The target is aspartic protease inhibitor 11 from potato (Solanum tuberosum): ESPLPKPVLDTNGKELNPNSSYRIISIGRGALGGDVYLGKSPNSDAPCPDGVFRYNSDVGPSGTPVRFIPLSGGIFEDQLLNIQFNIATVKLCVSYTIWKVGNLNAYFRTMLLETGGTIGQADSSYFKIVKLSNFGYNLLYCPITPPFLCPFCRDDNFCAKVGVVIQNGKRRLALVNENPLDVLFQEV

The starting design is a 66-residue minibinder with three helices: MEEFYQIIEKASEKTEGLEEAIKALEEAMEKLARLIEEDPENKEDYKFLLVLAYPTYMQNKKKLAQ

Predicted structure:
Amino acid sequence: ESPLPKPVLDTNGKELNPNSSYRIISIGRGALGGDVYLGKSPNSDAPCPDGVFRYNSDVGPSGTPVRFIPLSGGIFEDQLLNIQFNIATVKLCVSYTIWKVGNLNAYFRTMLLETGGTIGQADSSYFKIVKLSNFGYNLLYCPITPPFLCPFCRDDNFCAKVGVVIQNGKRRLALVNENPLDVLFQEV
Amino acid sequence: MEEFYQIIEKASEKTEGLEEAIKALEEAMEKLARLIEEDPENKEDYKFLLVLAYPTYMQNKKKLAQ
Repeated sequence: ESPLPKPVLDTNGKELNPNSSYRIISIGRGALGGDVYLGKSPNSDAPCPDGVFRYNSDVGPSGTPVRFIPLSGGIFEDQLLNIQFNIATVKLCVSYTIWKVGNLNAYFRTMLLETGGTIGQADSSYFKIVKLSNFGYNLLYCPITPPFLCPFCRDDNFCAKVGVVIQNGKRRLALVNENPLDVLFQEV
Repeated sequence: MEEFYQIIEKASEKTEGLEEAIKALEEAMEKLARLIEEDPENKEDYKFLLVLAYPTYMQNKKKLAQ
């Protein structure tokens, strides 16, 4: 009646572990591939890299490892979590590792993924891992919608898919309505 | 669709007129919620706009409270 939540699996079929690091890799080859990495947003005043990108090709550099921070227990499909780039960094950059969405970008007409988030901050930092197709996993951004603004909404959360936009020739992760990024998780 | 984007874009940059921006966002989100039911052919577009509007709304409410 209430099925057990499905654990998210890495590329070896092993359950994701909050204490482990993972590269977020693409299923596709060539130009359809490319690992997710932490890069510098254009025109950012931040002293540290703060943008979430993917490399343009599967034969490029390895991605920046992440860890997944569930609200409680393990890492399951369709459950809220935070994502943090798990990198060694200097003190001044320690605040630029938790994923969030930025403000609406007028050019792209969507919100771009960046860092500077806070663990447990629902309106900017909560994501889910889901399967929208048979081609691996997808990431969703899931803010909490106030009940008074949507009295007829019966869904737990309203979420948007994570995909890419082209920012200065680079594939920047962003909220999208179509063509979400298909990913796998490779244990580091 | 354009009308909702413009409301969200305008509100994202506000440092003044926050009460007007908050009210516009509340009205937009309420309308979007109704359109999900009344126009299900486009419900995914309305849901997407709602997800963009909500964090903008919460940011403006936080600014007003300070």

All structures and binding outcomes described here are computed predictions, and none comes from an experiment.

The site consists mostly of loops, with a few strand residues. Binder helix 3 covers much of it: F48, V51, L52 and P55 meet a largely nonpolar target surface that includes M111, Y141, F158, A160 and L175, while binder Y54 lies along target P143 to P146. Binder helix 1 faces target L104 and R109, and helix 2 touches the target loop around C150.

## Mutant 1: V51->I

V51->I, in helix 3, scores level with the starting design, which remains the running best. Valine and isoleucine both rest against target Y141, P143, F158, C159 and A160. This nonpolar patch seems to accept an extra carbon without rewarding it.

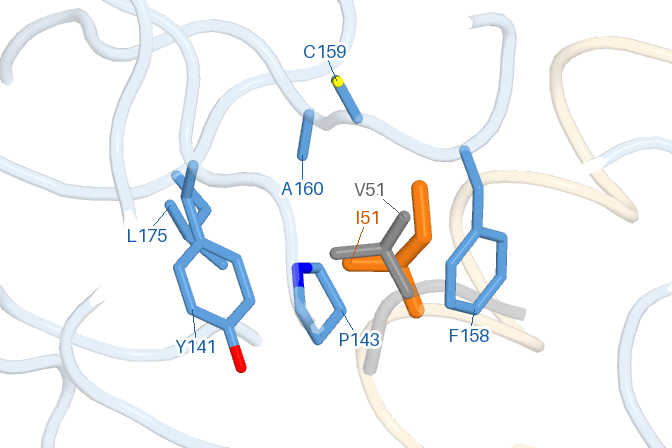
V51->I beside target Y141, P143, F158 and A160, with the old side chain gray, the new one orange and target residues blue. Throughout, dashed lines are the polar contacts of just the one model drawn; some don't hold up in repeat predictions, and the text doesn't count them.

## Mutant 2: V51->I/Y54->F

The predicted effect of V51->I/Y54->F is neutral, and neither substitution is kept. Binder I51 again keeps valine's partners. Removing the hydroxyl at position 54 costs a hydrogen bond to the backbone of target I144, but the ring stays on that loop and also reaches target D123 and L149. The added packing may offset the lost bond.

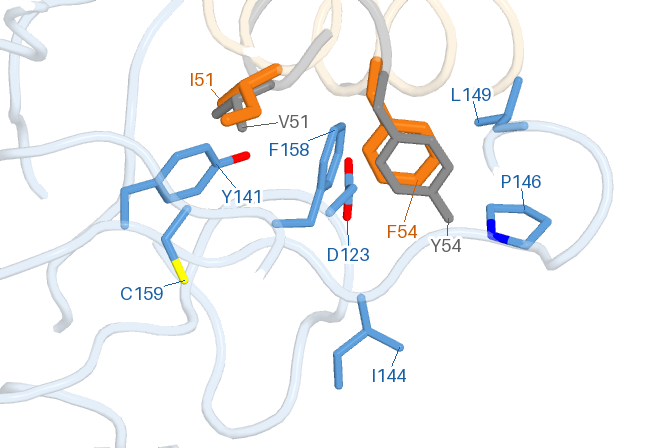
V51->I/Y54->F among target D123, Y141, I144, L149 and F158.

## Mutant 3: L64->A

L64->A makes no appreciable difference and is set aside. The position lies near the end of helix 3, where neither side chain holds a lasting contact with the target, which probably explains the tolerance.

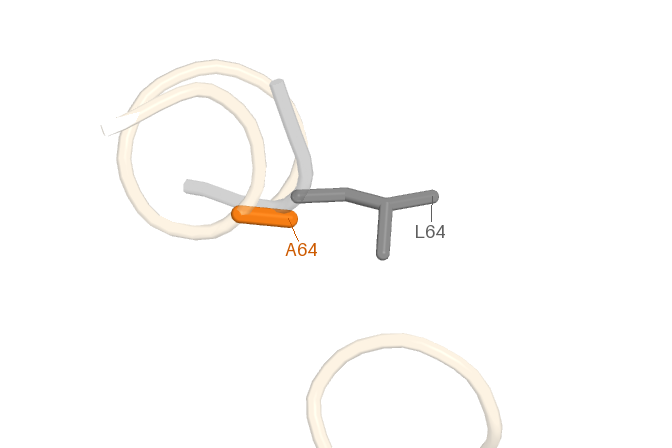
L64->A, with no target residue near enough to be drawn.

## Mutant 4: A33->S/E44->D

With A33->S/E44->D, the design ties the running best, which stands. In helix 2, A33 touches target C150, whereas serine hydrogen-bonds to the backbone of target F152 and lies against C153 and R154. At binder position 44, either acid only grazes target N177. A new hydrogen bond need not be a net gain, since both partners must give up water to form it.

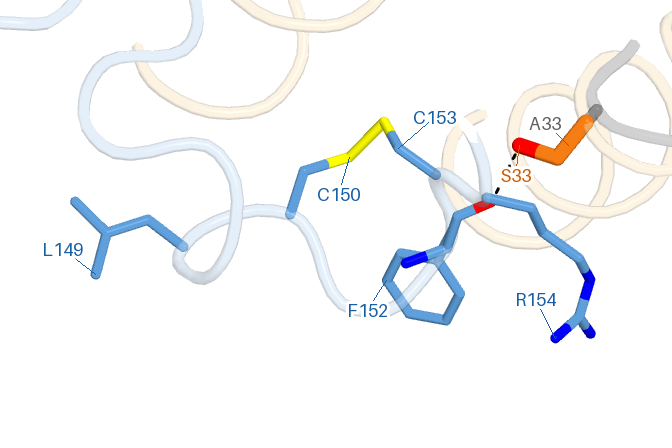
A33->S next to target C150, F152, C153 and R154.

## Mutant 5: Y54->A

Y54->A scores about the same as the running best, so tyrosine stays. Alanine loses the backbone hydrogen bond and the contacts with target I144, T145 and P146, touching only P143 and F158. Meanwhile, binder K47 and L50 settle against target F152. Either such shifts compensate, or the ring contributes less than its broad footprint suggests.

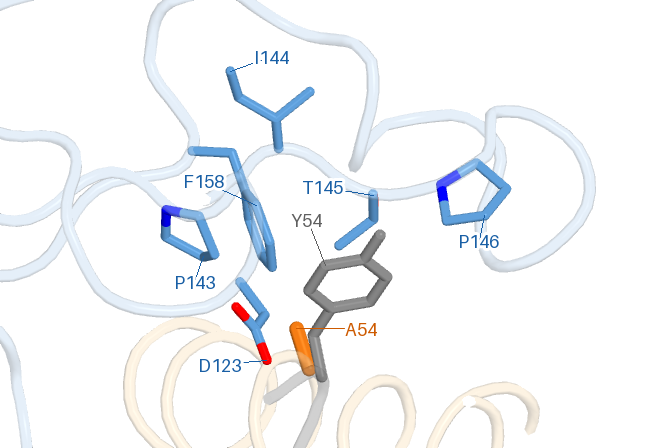
Y54->A near target P143, I144, T145, P146 and F158.

## Mutant 6: E2->D/Y5->D

For E2->D/Y5->D the predicted effect is negative, and the pair is dropped. Both helix 1 positions originally engage target R109, E2 through a salt bridge and Y5 through packing. The shorter D2 hardly reaches the arginine, and D5 takes over the salt bridge. An exposed charge pair may be a poor replacement for charge and ring together, although the loss cannot be assigned to either substitution alone.

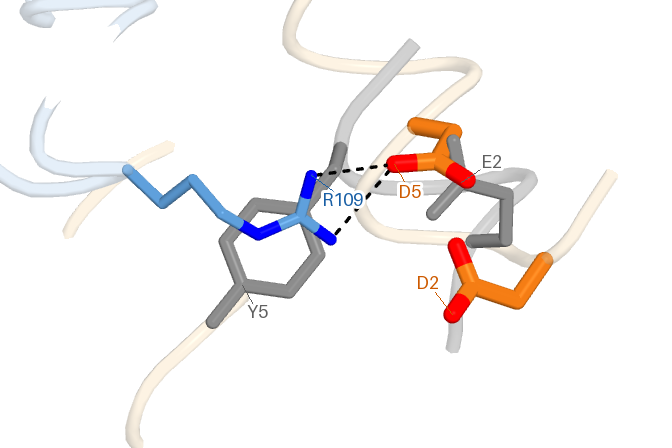
E2->D/Y5->D beside target R109.

## Mutant 7: E2->W/S12->F

E2->W/S12->F scores below the running best and is discarded. Tryptophan leans on target R109 but cannot form glutamate's salt bridge. Further along helix 1, S12 only brushes target L104, while phenylalanine presses on N103, L104 and M111. Binder P55 and Q59 lose their contacts with target M111 and N103, respectively. The missing charge, crowding of helix 3 or both could be responsible.

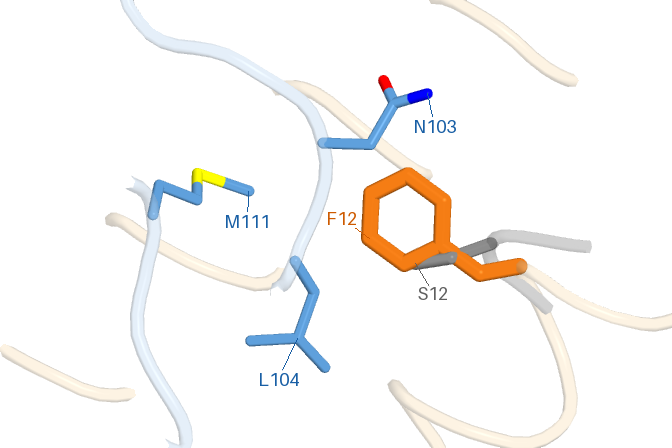
S12->F against target N103, L104 and M111.

## Mutant 8: E9->L

E9->L has a slightly positive predicted effect, and this mutant becomes the running best. The helix 1 glutamate lies against target L104 and pairs with R109. Leucine gives up that salt bridge, keeps target L104 and adds A106, while binder Y5 also reaches target L104. These nonpolar neighbors appear to suit a hydrocarbon side chain a little better than a charged one.

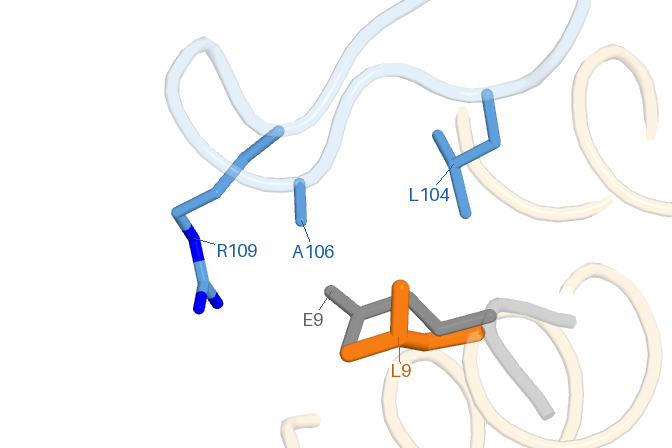
E9->L with target L104, A106 and R109.

## Mutant 9: K47->H/P55->A

Built on the L9 design, K47->H/P55->A scores above the running best, and both helix 3 substitutions are carried forward. Binder K47 rests on target N157 at this stage. Histidine instead sits against target F158 and hydrogen-bonds to the backbone of C159, so its ring serves both a nonpolar and a polar partner.

Alanine retains proline's contacts with target M111 and Y141 but restores a backbone NH, which may make the helix more regular. One turn along, binder Q59 gains a hydrogen bond to the backbone of target G102. Either substitution, or both, could account for the gain.

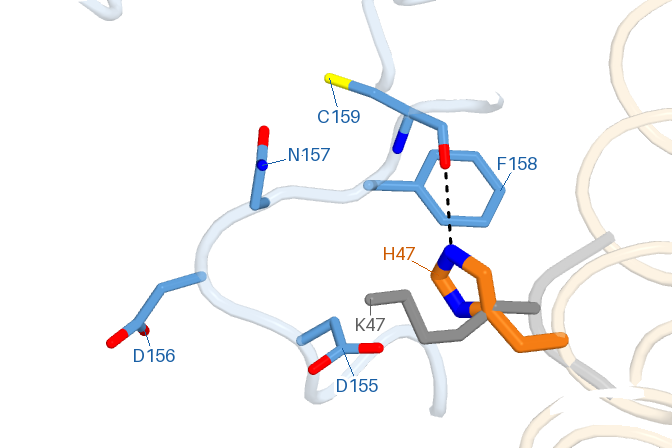
K47->H near target N157, F158 and C159.

## Mutant 10: Y5->W/A33->V

Y5->W/A33->V comes out even with the running best and is not adopted. Tryptophan keeps tyrosine's contacts with target L104 and R109 and extends to A106. Binder position 33 trades target F152 for R154, and binder Y54 loses its hydrogen bond to target I144. Gains and losses may cancel.

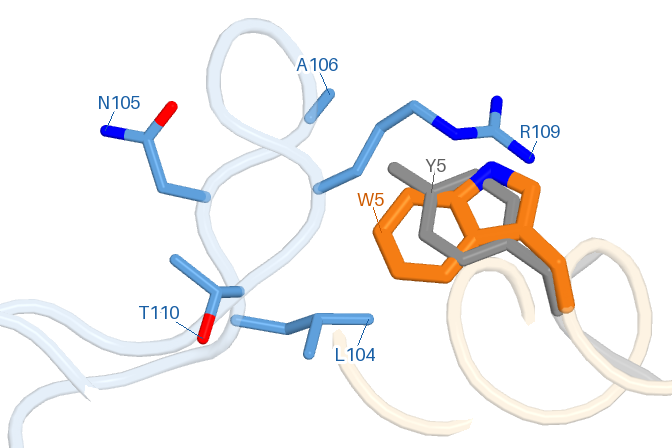
Y5->W beside target L104, A106 and R109.

## Mutant 11: Y54->K/A55->R

The predicted effect of Y54->K/A55->R is negligible, leaving the running best in place. Lysine gives up most of tyrosine's packing but hydrogen-bonds to the backbone of target P143. Arginine keeps target M111 and Y141 and reaches the backbones of V101 and G102. These long residues are perhaps tolerated because their carbon stems can pack while their charged tips find backbone oxygens.

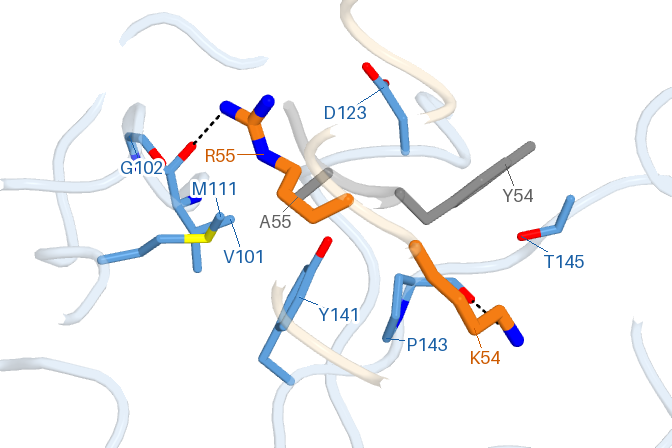
Y54->K/A55->R among target V101, G102, M111, Y141 and P143.

## Mutant 12: Y54->F/T56->V

Y54->F/T56->V scores on a par with the running best and is left behind. Phenylalanine again forfeits the bond to target I144, here contacting P143, T145, C150 and F158. Binder position 56 only skims the target around M111 as either residue. As in the other Y54 mutants, the hydroxyl looks dispensable.

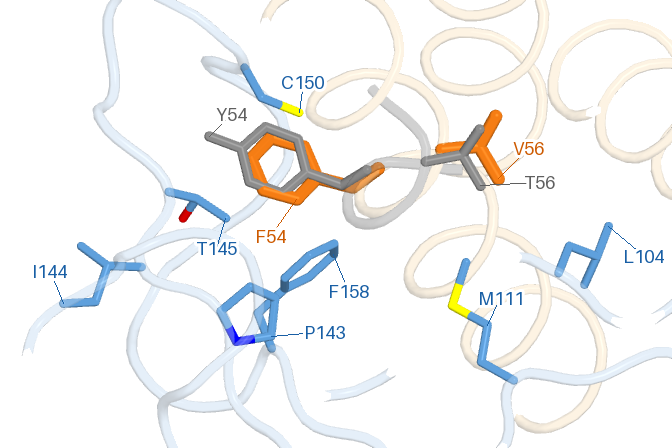
Y54->F/T56->V with target L104, M111, P143, T145, C150 and F158.

## Mutant 13: L50->Y/M58->Y

Little changes with L50->Y/M58->Y, so the running best holds. In helix 3, Y50 keeps leucine's contact with target F158 and hydrogen-bonds to the backbones of L149 and C150. Binder Y58 lies on target A122, as methionine now does, and adds a bond to its backbone and a contact with D123. The cost of dehydrating and ordering these loops may absorb any benefit.

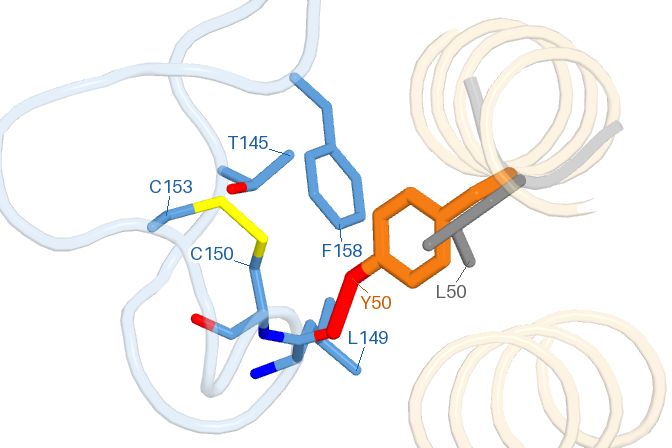
L50->Y next to target L149, C150 and F158.

## Mutant 14: E13->Q/Y57->M

E13->Q/Y57->M scores slightly above the running best and replaces it. Position 13, in helix 1, has no persistent target contact before or after. In helix 3, Y57 has none at this stage either, and methionine only just reaches target L149. Elsewhere, binder M29 gains target C150 and binder M58 gains target D123 and L149, while binder I8 and V51 lose some packing. The contacts do not clearly explain this small gain.

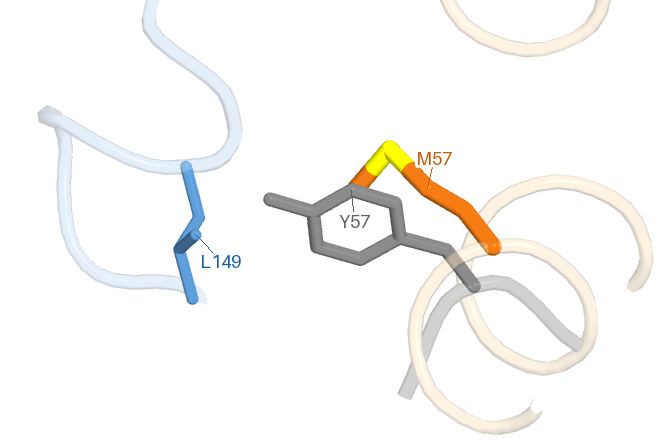
Y57->M near target L149.

## Mutant 15: L52->I

L52->I is neutral in its predicted effect, and leucine is retained. Both isomers contact target M111 from helix 3, and isoleucine adds L104. Further along, binder K61 loses target L149 and binder K62 loses its salt bridge with target D123, possibly balancing the extra packing.

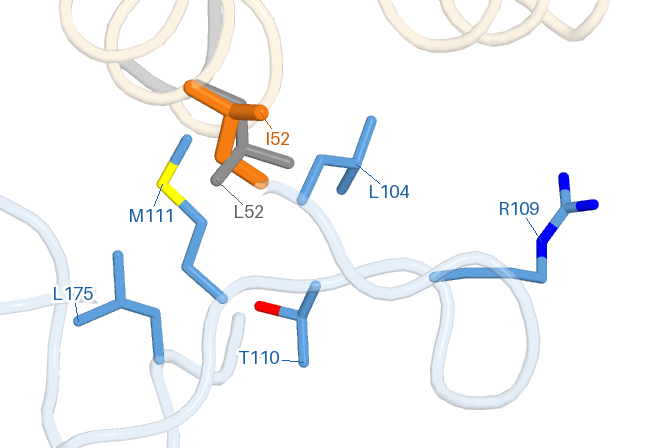
L52->I beside target L104, M111 and L175.

## The final design

The best design overall is mutant 14, which carries E9->L/E13->Q/K47->H/P55->A/Y57->M. It scores far above the start, and its interface is predicted with confidence.

Its sequence is: MEEFYQIILKASQKTEGLEEAIKALEEAMEKLARLIEEDPENKEDYHFLLVLAYATMMQNKKKLAQ

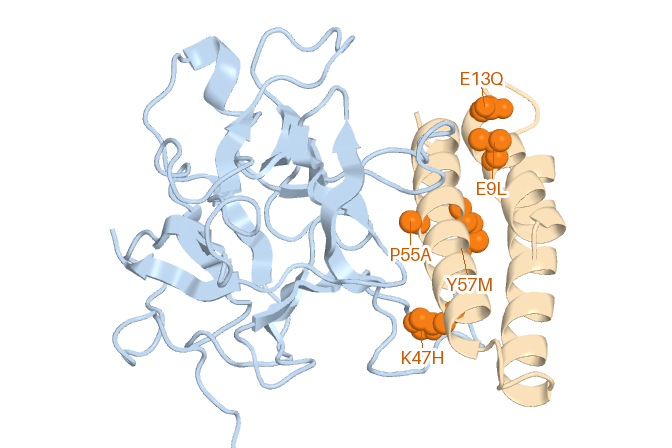
The final complex, with the target pale blue, the binder pale orange and the side chains that differ from the start as orange spheres.

The predictions favor a nonpolar face on helix 3, with binder F48 on target A160 and L175, V51 on target Y141 and F158, and L52 on target M111. Position 48 is never varied, and isoleucine offers no advantage at 51 or 52. Histidine at 47, meeting target F158 and the C159 backbone, is favored together with helix-friendly alanine in place of proline at 55. Position 54 is permissive despite its broad contacts, and Q13 with M57 adds a small joint benefit.

On helix 1, the predictions lean toward leucine at 9, facing target L104 and A106, with glutamate at 2 and an aromatic ring at 5 around target R109. They disfavor aspartates at both 2 and 5, and bulky aromatics at both 2 and 12. Extra hydrogen bonds from positions 33 or 50 to the target loop around C150 bring no predicted gain in the combinations tried.